# A nanobody against a DUF2480 family protein from Chlorobiales

Target: MDNKALMEFDIQDFLWNGILKESVFREKLEAHNWSQYDGRKVIVKGCGSTPIPTWAYMIVTGYLVQHADKVMYGEACAAVPIFRRAKDTIAADPAENTL

Starting nanobody, numbered sequentially along its chain: QVQLVESGGGLVQAGDSLRLSCAASGRISDLDAVAWFRQAPGKEREFVAAINLETNTKYYADSVRGRFTISKDNAKNTVNLRMNSLKSEDTAIYYCAATLKRGYRPPDEEENIDYWGQGTQVTVSS

Predicted structure:
Amino acid sequence: MDNKALMEFDIQDFLWNGILKESVFREKLEAHNWSQYDGRKVIVKGCGSTPIPTWAYMIVTGYLVQHADKVMYGEACAAVPIFRRAKDTIAADPAENTL
Amino acid sequence: QVQLVESGGGLVQAGDSLRLSCAASGRISDLDAVAWFRQAPGKEREFVAAINLETNTKYYADSVRGRFTISKDNAKNTVNLRMNSLKSEDTAIYYCAATLKRGYRPPDEEENIDYWGQGTQVTVSS
């Protein structure tokens, strides 16, 4: 069983004065330490007082899939899987997969 | 030279809520993350939740996600654990823990913890 904790990415933490400003949001995302998600399971959430547009989730997902092993969307314990990294080490030999 | 003091433990019934607080004092500017661990009788100490103090990044054990919420209060220099829908298996001594700003040190691994509190008992009866 994977004992690593589940990480939360909350888009509400990246607002400017309670407002989603695209330029500020992109700047904050570029400065964010994405390597902390290497090999992790991450839930992206954005429920809060400010509505979060779909494109913000898409941008965040684009960063996370470069690092995380699993990306999900949701709240509480009802997460929806978005992305799962295949274990594509040397065991991903195509000849082995044809059997 | 950081001191961590837990408060808010107690006896509650299953389904109840409880809020733990961890007050940090001393050279708290050196801290990277604050975490909660717990130890049930006869079991190894296990990770519960953590928060990175700079980025607000939050970590949850699978057993508590959706029920527990970690947050920080910068004005009071406290980290809080709100525990909802408590179950008998949540009975444990809960420890506040902290990591220093030195390299990449995930707060969900006990070997990375630099400071421990004394612990507070949480007991959940049916």

All structures and binding outcomes here are computed predictions, untested by experiment.

## 1. N56F/Y104W

The binder's N56, in CDR2, hydrogen-bonded to target D13, while Y104, in CDR3, rested against target Q36. Predicted engagement remained about steady, so the starting design stayed the running best. Both new rings kept the packing. The hydrogen bond was lost, but binder K58 gained a salt bridge to D13, perhaps compensating.

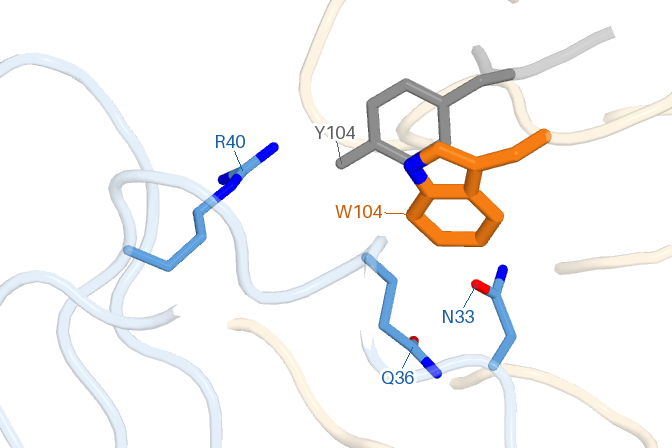
Y104W near target N33, Q36 and R40, with the old side chain gray, the new one orange and target residues blue. Only one of the repeated predictions is pictured each time, with dashes for its possible hydrogen bonds; a bond that most other predictions lack is treated as absent in the text.

## 2. T57D/K58G/Y59K

In CDR2, T57 grazed target M7, E8, H32, Q36 and Y37, K58 made a backbone hydrogen bond with target E8, and Y59 packed against M7. Owing to these swaps, the modeled complex weakened greatly, and they were dropped. No reliable pose emerged. Glycine may have loosened the backbone pairing, or the new charges may have suited the surface around M7 poorly.

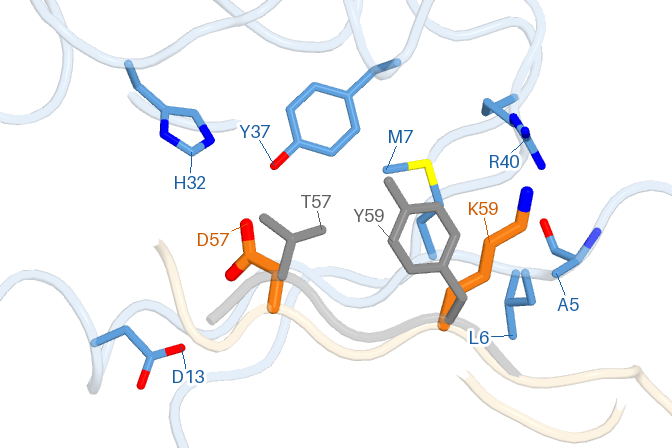
T57D and Y59K, overlaid on the earlier pose, near target M7, H32 and Y37.

## 3. T57N/Y59L

This mutant replaced the binder's lightly touching T57 and the Y59 ring beside target M7. The predicted effect on binding was strongly detrimental, and it was set aside. Its placement was uncertain. Leucine is hydrophobic but lacks a ring's broad face, a possible cost that cannot be separated from that of asparagine.

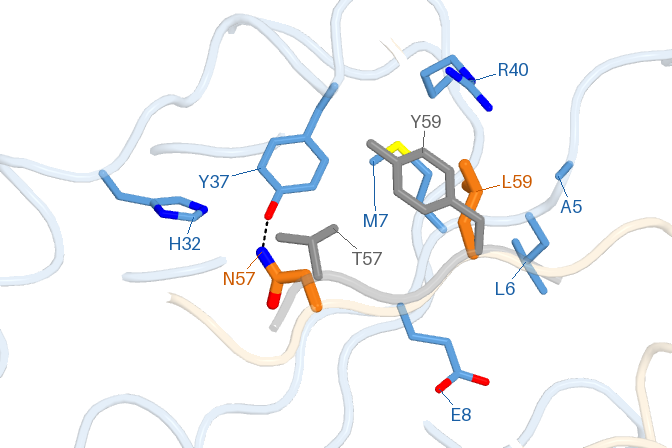
Y59L and T57N near target M7, E8 and H32.

## 4. V34I/E110P/N112D

Binder V34, in CDR1, and E110 and N112, in CDR3, had no consistent contact with the target. Engagement likely faded sharply, and the running best stood. The mutant found no convincing pose. Contacts do not explain this, although an altered loop shape might.

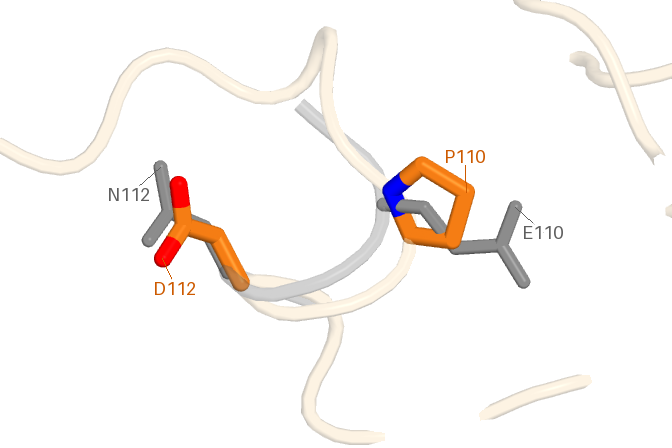
N112D and E110P, overlaid on the earlier pose, with no target residue close enough to draw.

## 5. P106D

P106, in CDR3, only brushed target R40. With this single swap, the predicted complex became much weaker, and proline was retained. No dependable pose was found, although an acid might seem a natural partner for arginine. Proline restricts the backbone, so its value may have lain in shaping the loop.

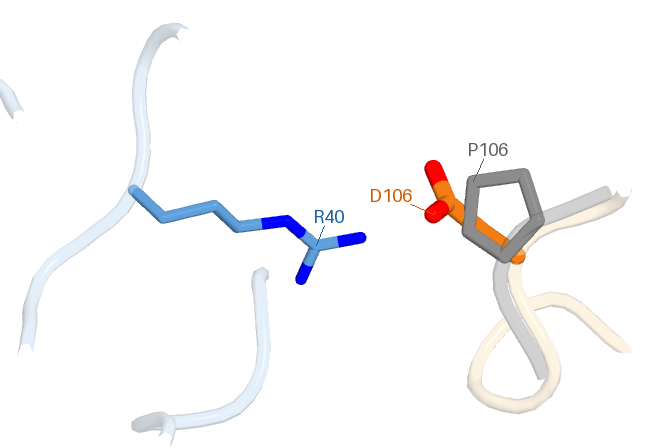
P106D, overlaid on the earlier pose, beside target R40.

## 6. T55I/N56L

In CDR2, T55 skimmed target H32 and N56 hydrogen-bonded to target D13. The computed effect on binding was very unfavorable, and the pair was discarded. The binder's position was unresolved. Losing the hydrogen bond seems an incomplete explanation, since mutant 1 tolerated that loss; side-chain shape or the swap at 55 may have mattered.

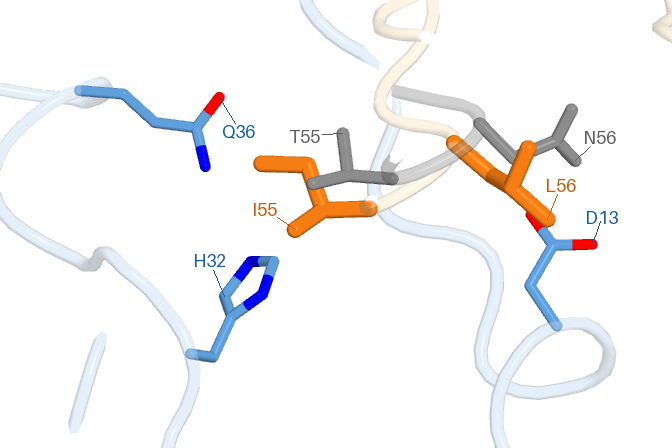
T55I and N56L near target D13, H32 and Q36.

## 7. T55Q/Y104Q/D108W

Binder T55 lay at the edge of target H32, and Y104 against Q36. D108, in CDR3, packed on target A5, hydrogen-bonded to its backbone and formed a salt bridge with target R40. Predicted engagement fell steeply, leaving the running best unchanged. No credible pose remained. Tryptophan cannot supply the acid's charge, and glutamine lacks tyrosine's ring, so several losses may have combined.

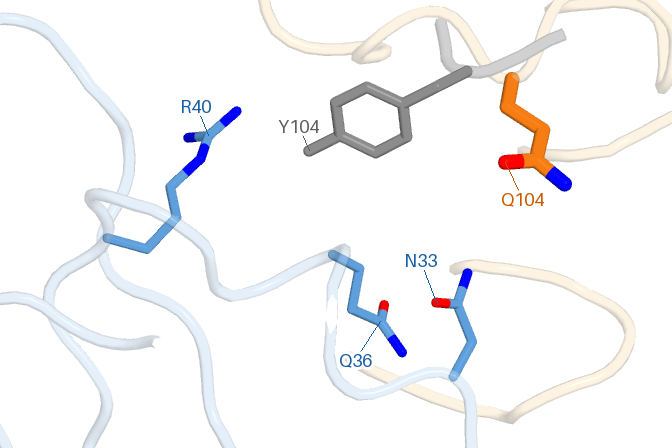
Y104Q, overlaid on the earlier pose, near target N33, Q36 and R40.

## 8. T57I/P106R/D108Y

Binder T57 and P106 touched the target lightly, whereas D108 held target A5 and R40. Owing to the three swaps, the modeled complex weakened severely, and the mutant was dropped. Its pose was unreliable. Removing an acid and adding a positive charge near R40 plausibly hurt, obscuring any effect of isoleucine.

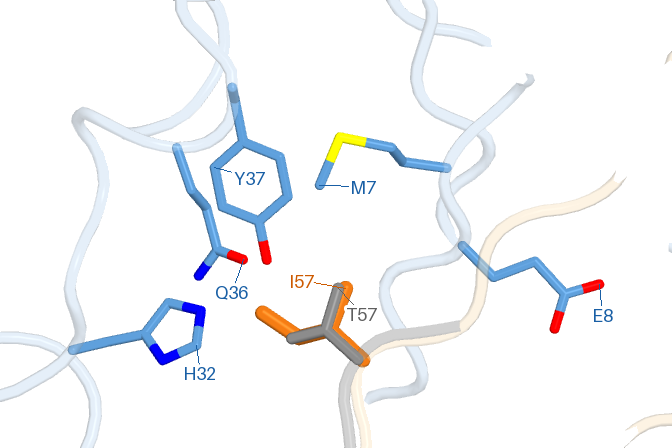
T57I, overlaid on the earlier pose, near target M7, E8, H32, Q36 and Y37.

## 9. Y59W

The binder's Y59 packed against target M7. The predicted effect of this swap on binding was favorable, and the mutant became the running best. W59 kept the M7 contact and also reached target A5. Fuller coverage of these nonpolar side chains probably accounted for the gain, which belonged to this swap alone.

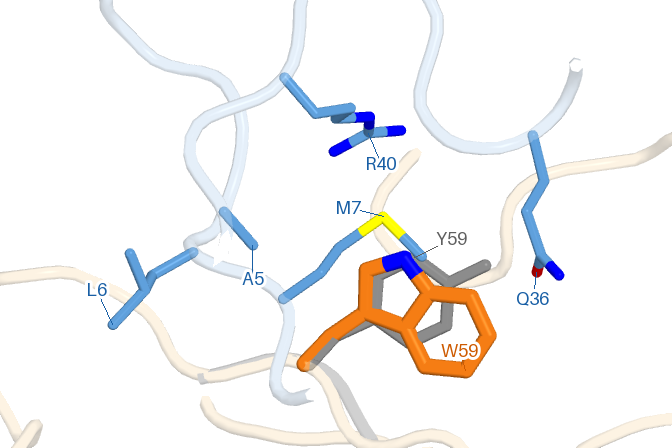
Y59W near target A5, L6 and M7.

## 10. K58Y/Y104S/P106F

Binder K58 paired with the backbone of target E8, and P106 grazed R40. Y104 packed on target Q36 and, in the running best, also hydrogen-bonded to its backbone. Engagement likely dropped a great deal, and none of the swaps was kept. No trustworthy pose resulted. Serine offered little packing surface, while losing the proline or the lysine's charge may have added to the cost.

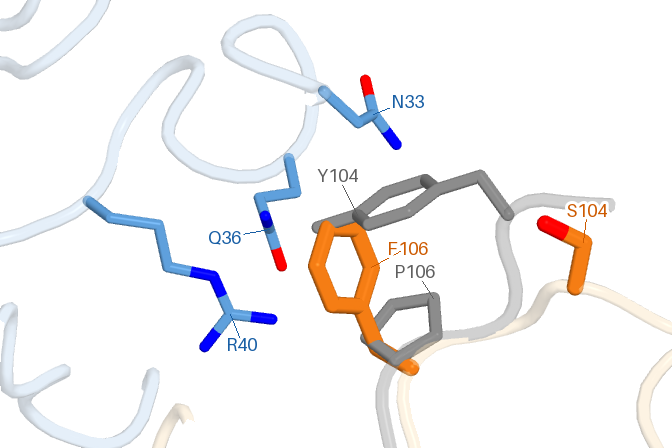
Y104S and P106F, overlaid on the earlier pose, near target N33, Q36 and R40.

## 11. N56V/Y104G/D108Y

These binder positions contacted target D13, Q36, and the A5/R40 pair, respectively. With all three changed, the predicted complex was far weaker, so the Y59W design remained the running best. The mutant could not be placed reliably. Removing an amide, a ring and an acid together probably stripped away too much support.

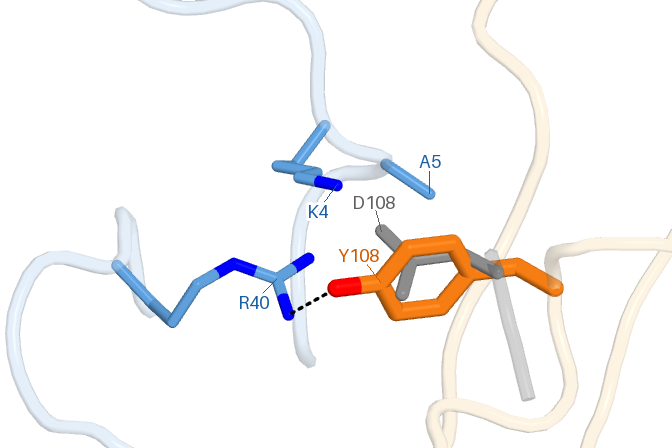
D108Y near target K4, A5 and R40.

## 12. T57I/W59F/D108E

Binder T57 made only glancing contacts, W59 covered target A5 and M7, and D108 engaged A5 and R40. The computed effect on binding was beneficial, and all three swaps entered the running best.

I57 now packed against target F9, F14 and H32. F59 preserved both of tryptophan's contacts, and E108 kept the packing, hydrogen bond and salt bridge. Binder framework R65 came near target K41, a potentially repulsive pairing. Isoleucine's new hydrophobic contacts offer a plausible reason for the gain, though no swap was isolated. Its presence in mutant 8 suggested that any benefit depended on the accompanying residues.

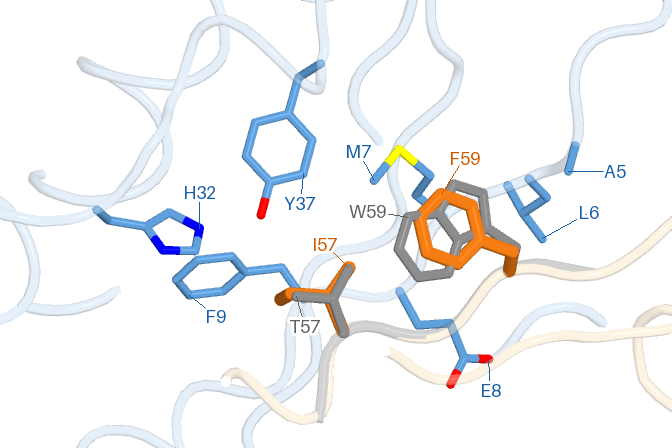
T57I and W59F near target A5, M7, F9 and H32.

## 13. K58R/Y104W

Binder K58 bonded to target E8 through its backbone, while Y104 packed on target Q36 and now hydrogen-bonded to R40. Engagement likely intensified, and this mutant became the running best. R58 retained the backbone bond and added a salt bridge to target D13. W104 kept the Q36 packing but lost the R40 bond. Arginine's long reach and broad charged group may have helped, although the two swaps share the credit.

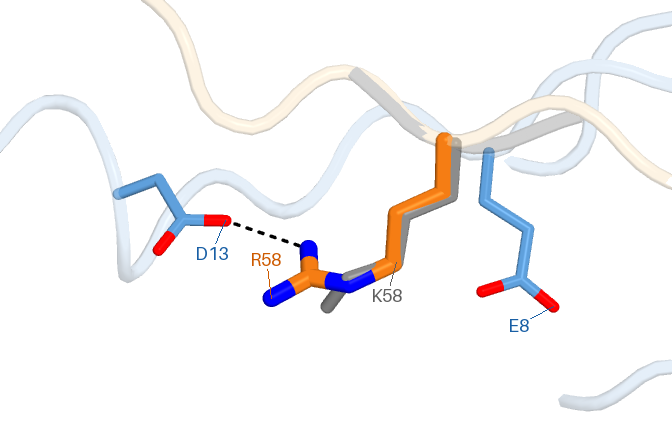
K58R near target E8 and D13.

## 14. T55N/R58A

Binder T55 by now packed against target H32, and R58 engaged target E8 and D13. Owing to this pair, the modeled complex weakened markedly, and both swaps were rejected. No clear pose emerged. Alanine could still pair through its backbone but could not form the salt bridge, and asparagine may have fitted H32 less well.

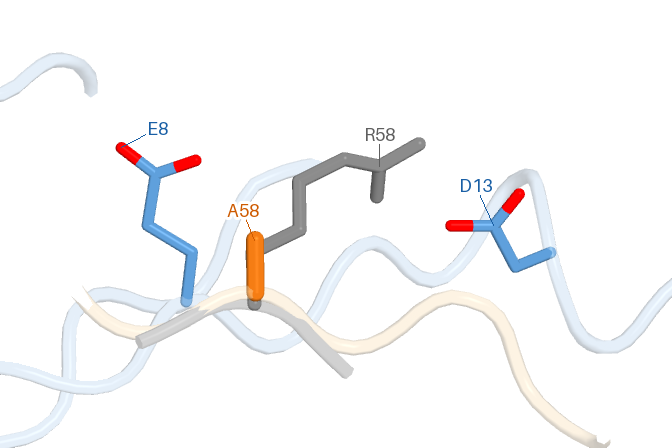
R58A, overlaid on the earlier pose, near target E8 and D13.

## 15. N56K/F59L/W104V

Binder N56 bonded to target D13, F59 covered A5 and M7, and W104 leaned on Q36. The predicted effect on binding was heavily detrimental, and the running best stood. The pose was uncertain. Both rings had given way to smaller aliphatic groups, and any attraction between lysine and D13 apparently could not compensate.

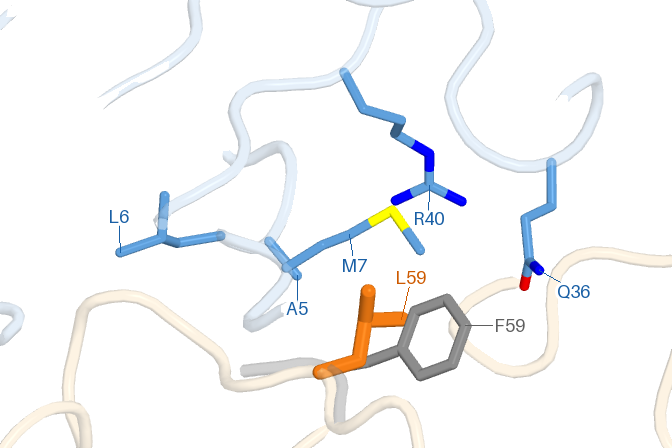
F59L near target A5, L6 and M7.

## 16. N56T/W104Y

The binder's N56 hydrogen-bonded to target D13, and W104 packed against target Q36. Predicted engagement faded substantially, and the mutant was not kept. Yet T56 preserved the D13 contacts, while Y104 packed on Q36 and regained the bond to target R40. The contacts therefore do not explain the loss. Tyrosine had served in earlier running bests, which casts some suspicion on threonine.

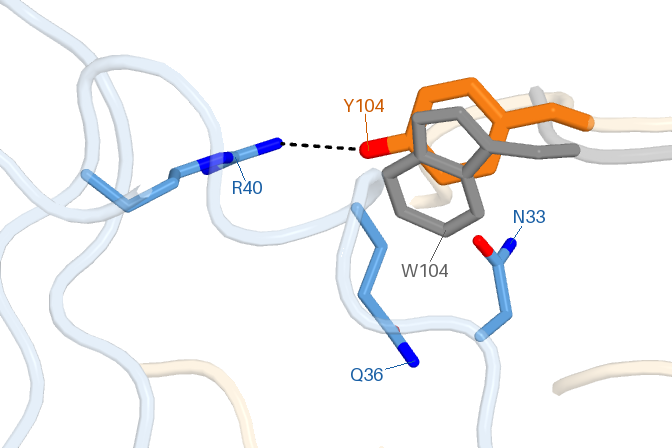
W104Y near target N33, Q36 and R40.

## 17. T55I/I57H/F59R

Binder T55 touched target H32, I57 packed against F9, F14 and H32, and F59 covered A5 and M7. With these swaps, the computed complex weakened drastically, and they were discarded. No well-defined pose remained. Placing polar histidine and charged arginine against largely nonpolar surfaces was a likely cause.

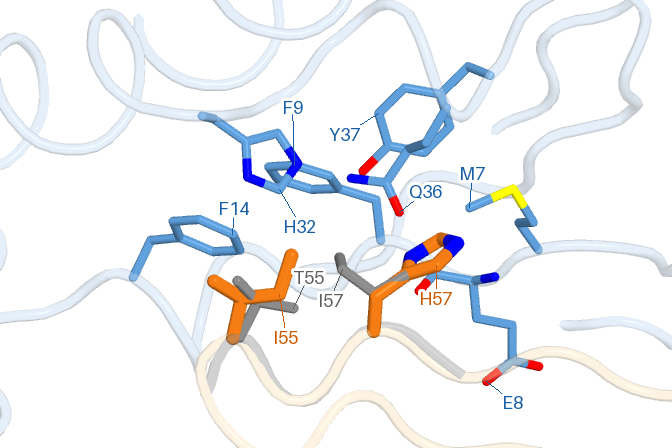
I57H and T55I, overlaid on the earlier pose, near target F9, F14 and H32.

## What the target asks of a binder

The best design overall was mutant 13, carrying T57I/K58R/Y59F/Y104W/D108E. It was predicted to bind far better than the starting nanobody, with a confidently modeled interface.

Its sequence: QVQLVESGGGLVQAGDSLRLSCAASGRISDLDAVAWFRQAPGKEREFVAAINLETNIRFYADSVRGRFTISKDNAKNTVNLRMNSLKSEDTAIYYCAATLKRGWRPPEEEENIDYWGQGTQVTVSS

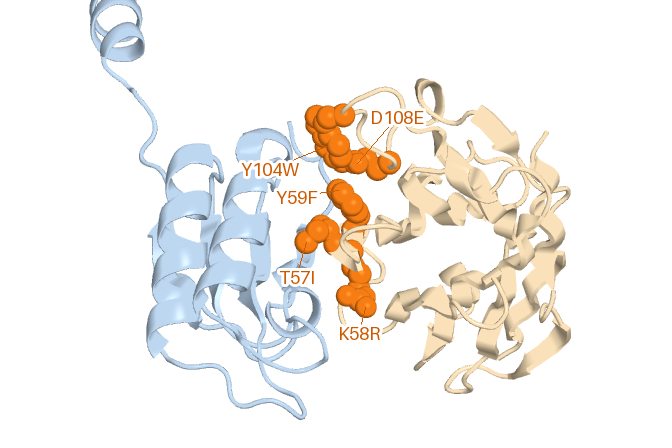
The whole final complex, with the target pale blue, the binder pale orange and side chains that differ from the start as orange spheres.

The predictions favored a CDR2 and adjoining framework laid along the target's L6–E8 strand, with backbone hydrogen bonds from binder R58 and Y60. Along this stretch they preferred hydrophobic isoleucine at 57 for target F9, F14 and H32, arginine or lysine at 58 near D13, and an aromatic ring at 59 over A5 and M7. Binder T55 and N56 were best left in place, although phenylalanine at 56 was tolerated in one pairing.

In CDR3, the models favored a large aromatic at 104 against target Q36, proline at 106, and an acid at 108 for R40 and the A5 backbone. The unchanged framework added F47 against target A5, R65 against L6, and a salt bridge from D62 to K41.

The predictions disfavored nonaromatic residues at binder 59 and 104, more polar replacements at 57, loss of the positive charge at 58, and aromatics in place of the acid at 108. These warnings came from combined swaps and remain tentative for any one position. Even swaps with little or no target contact could carry a large predicted cost, as P106D and mutant 4 showed.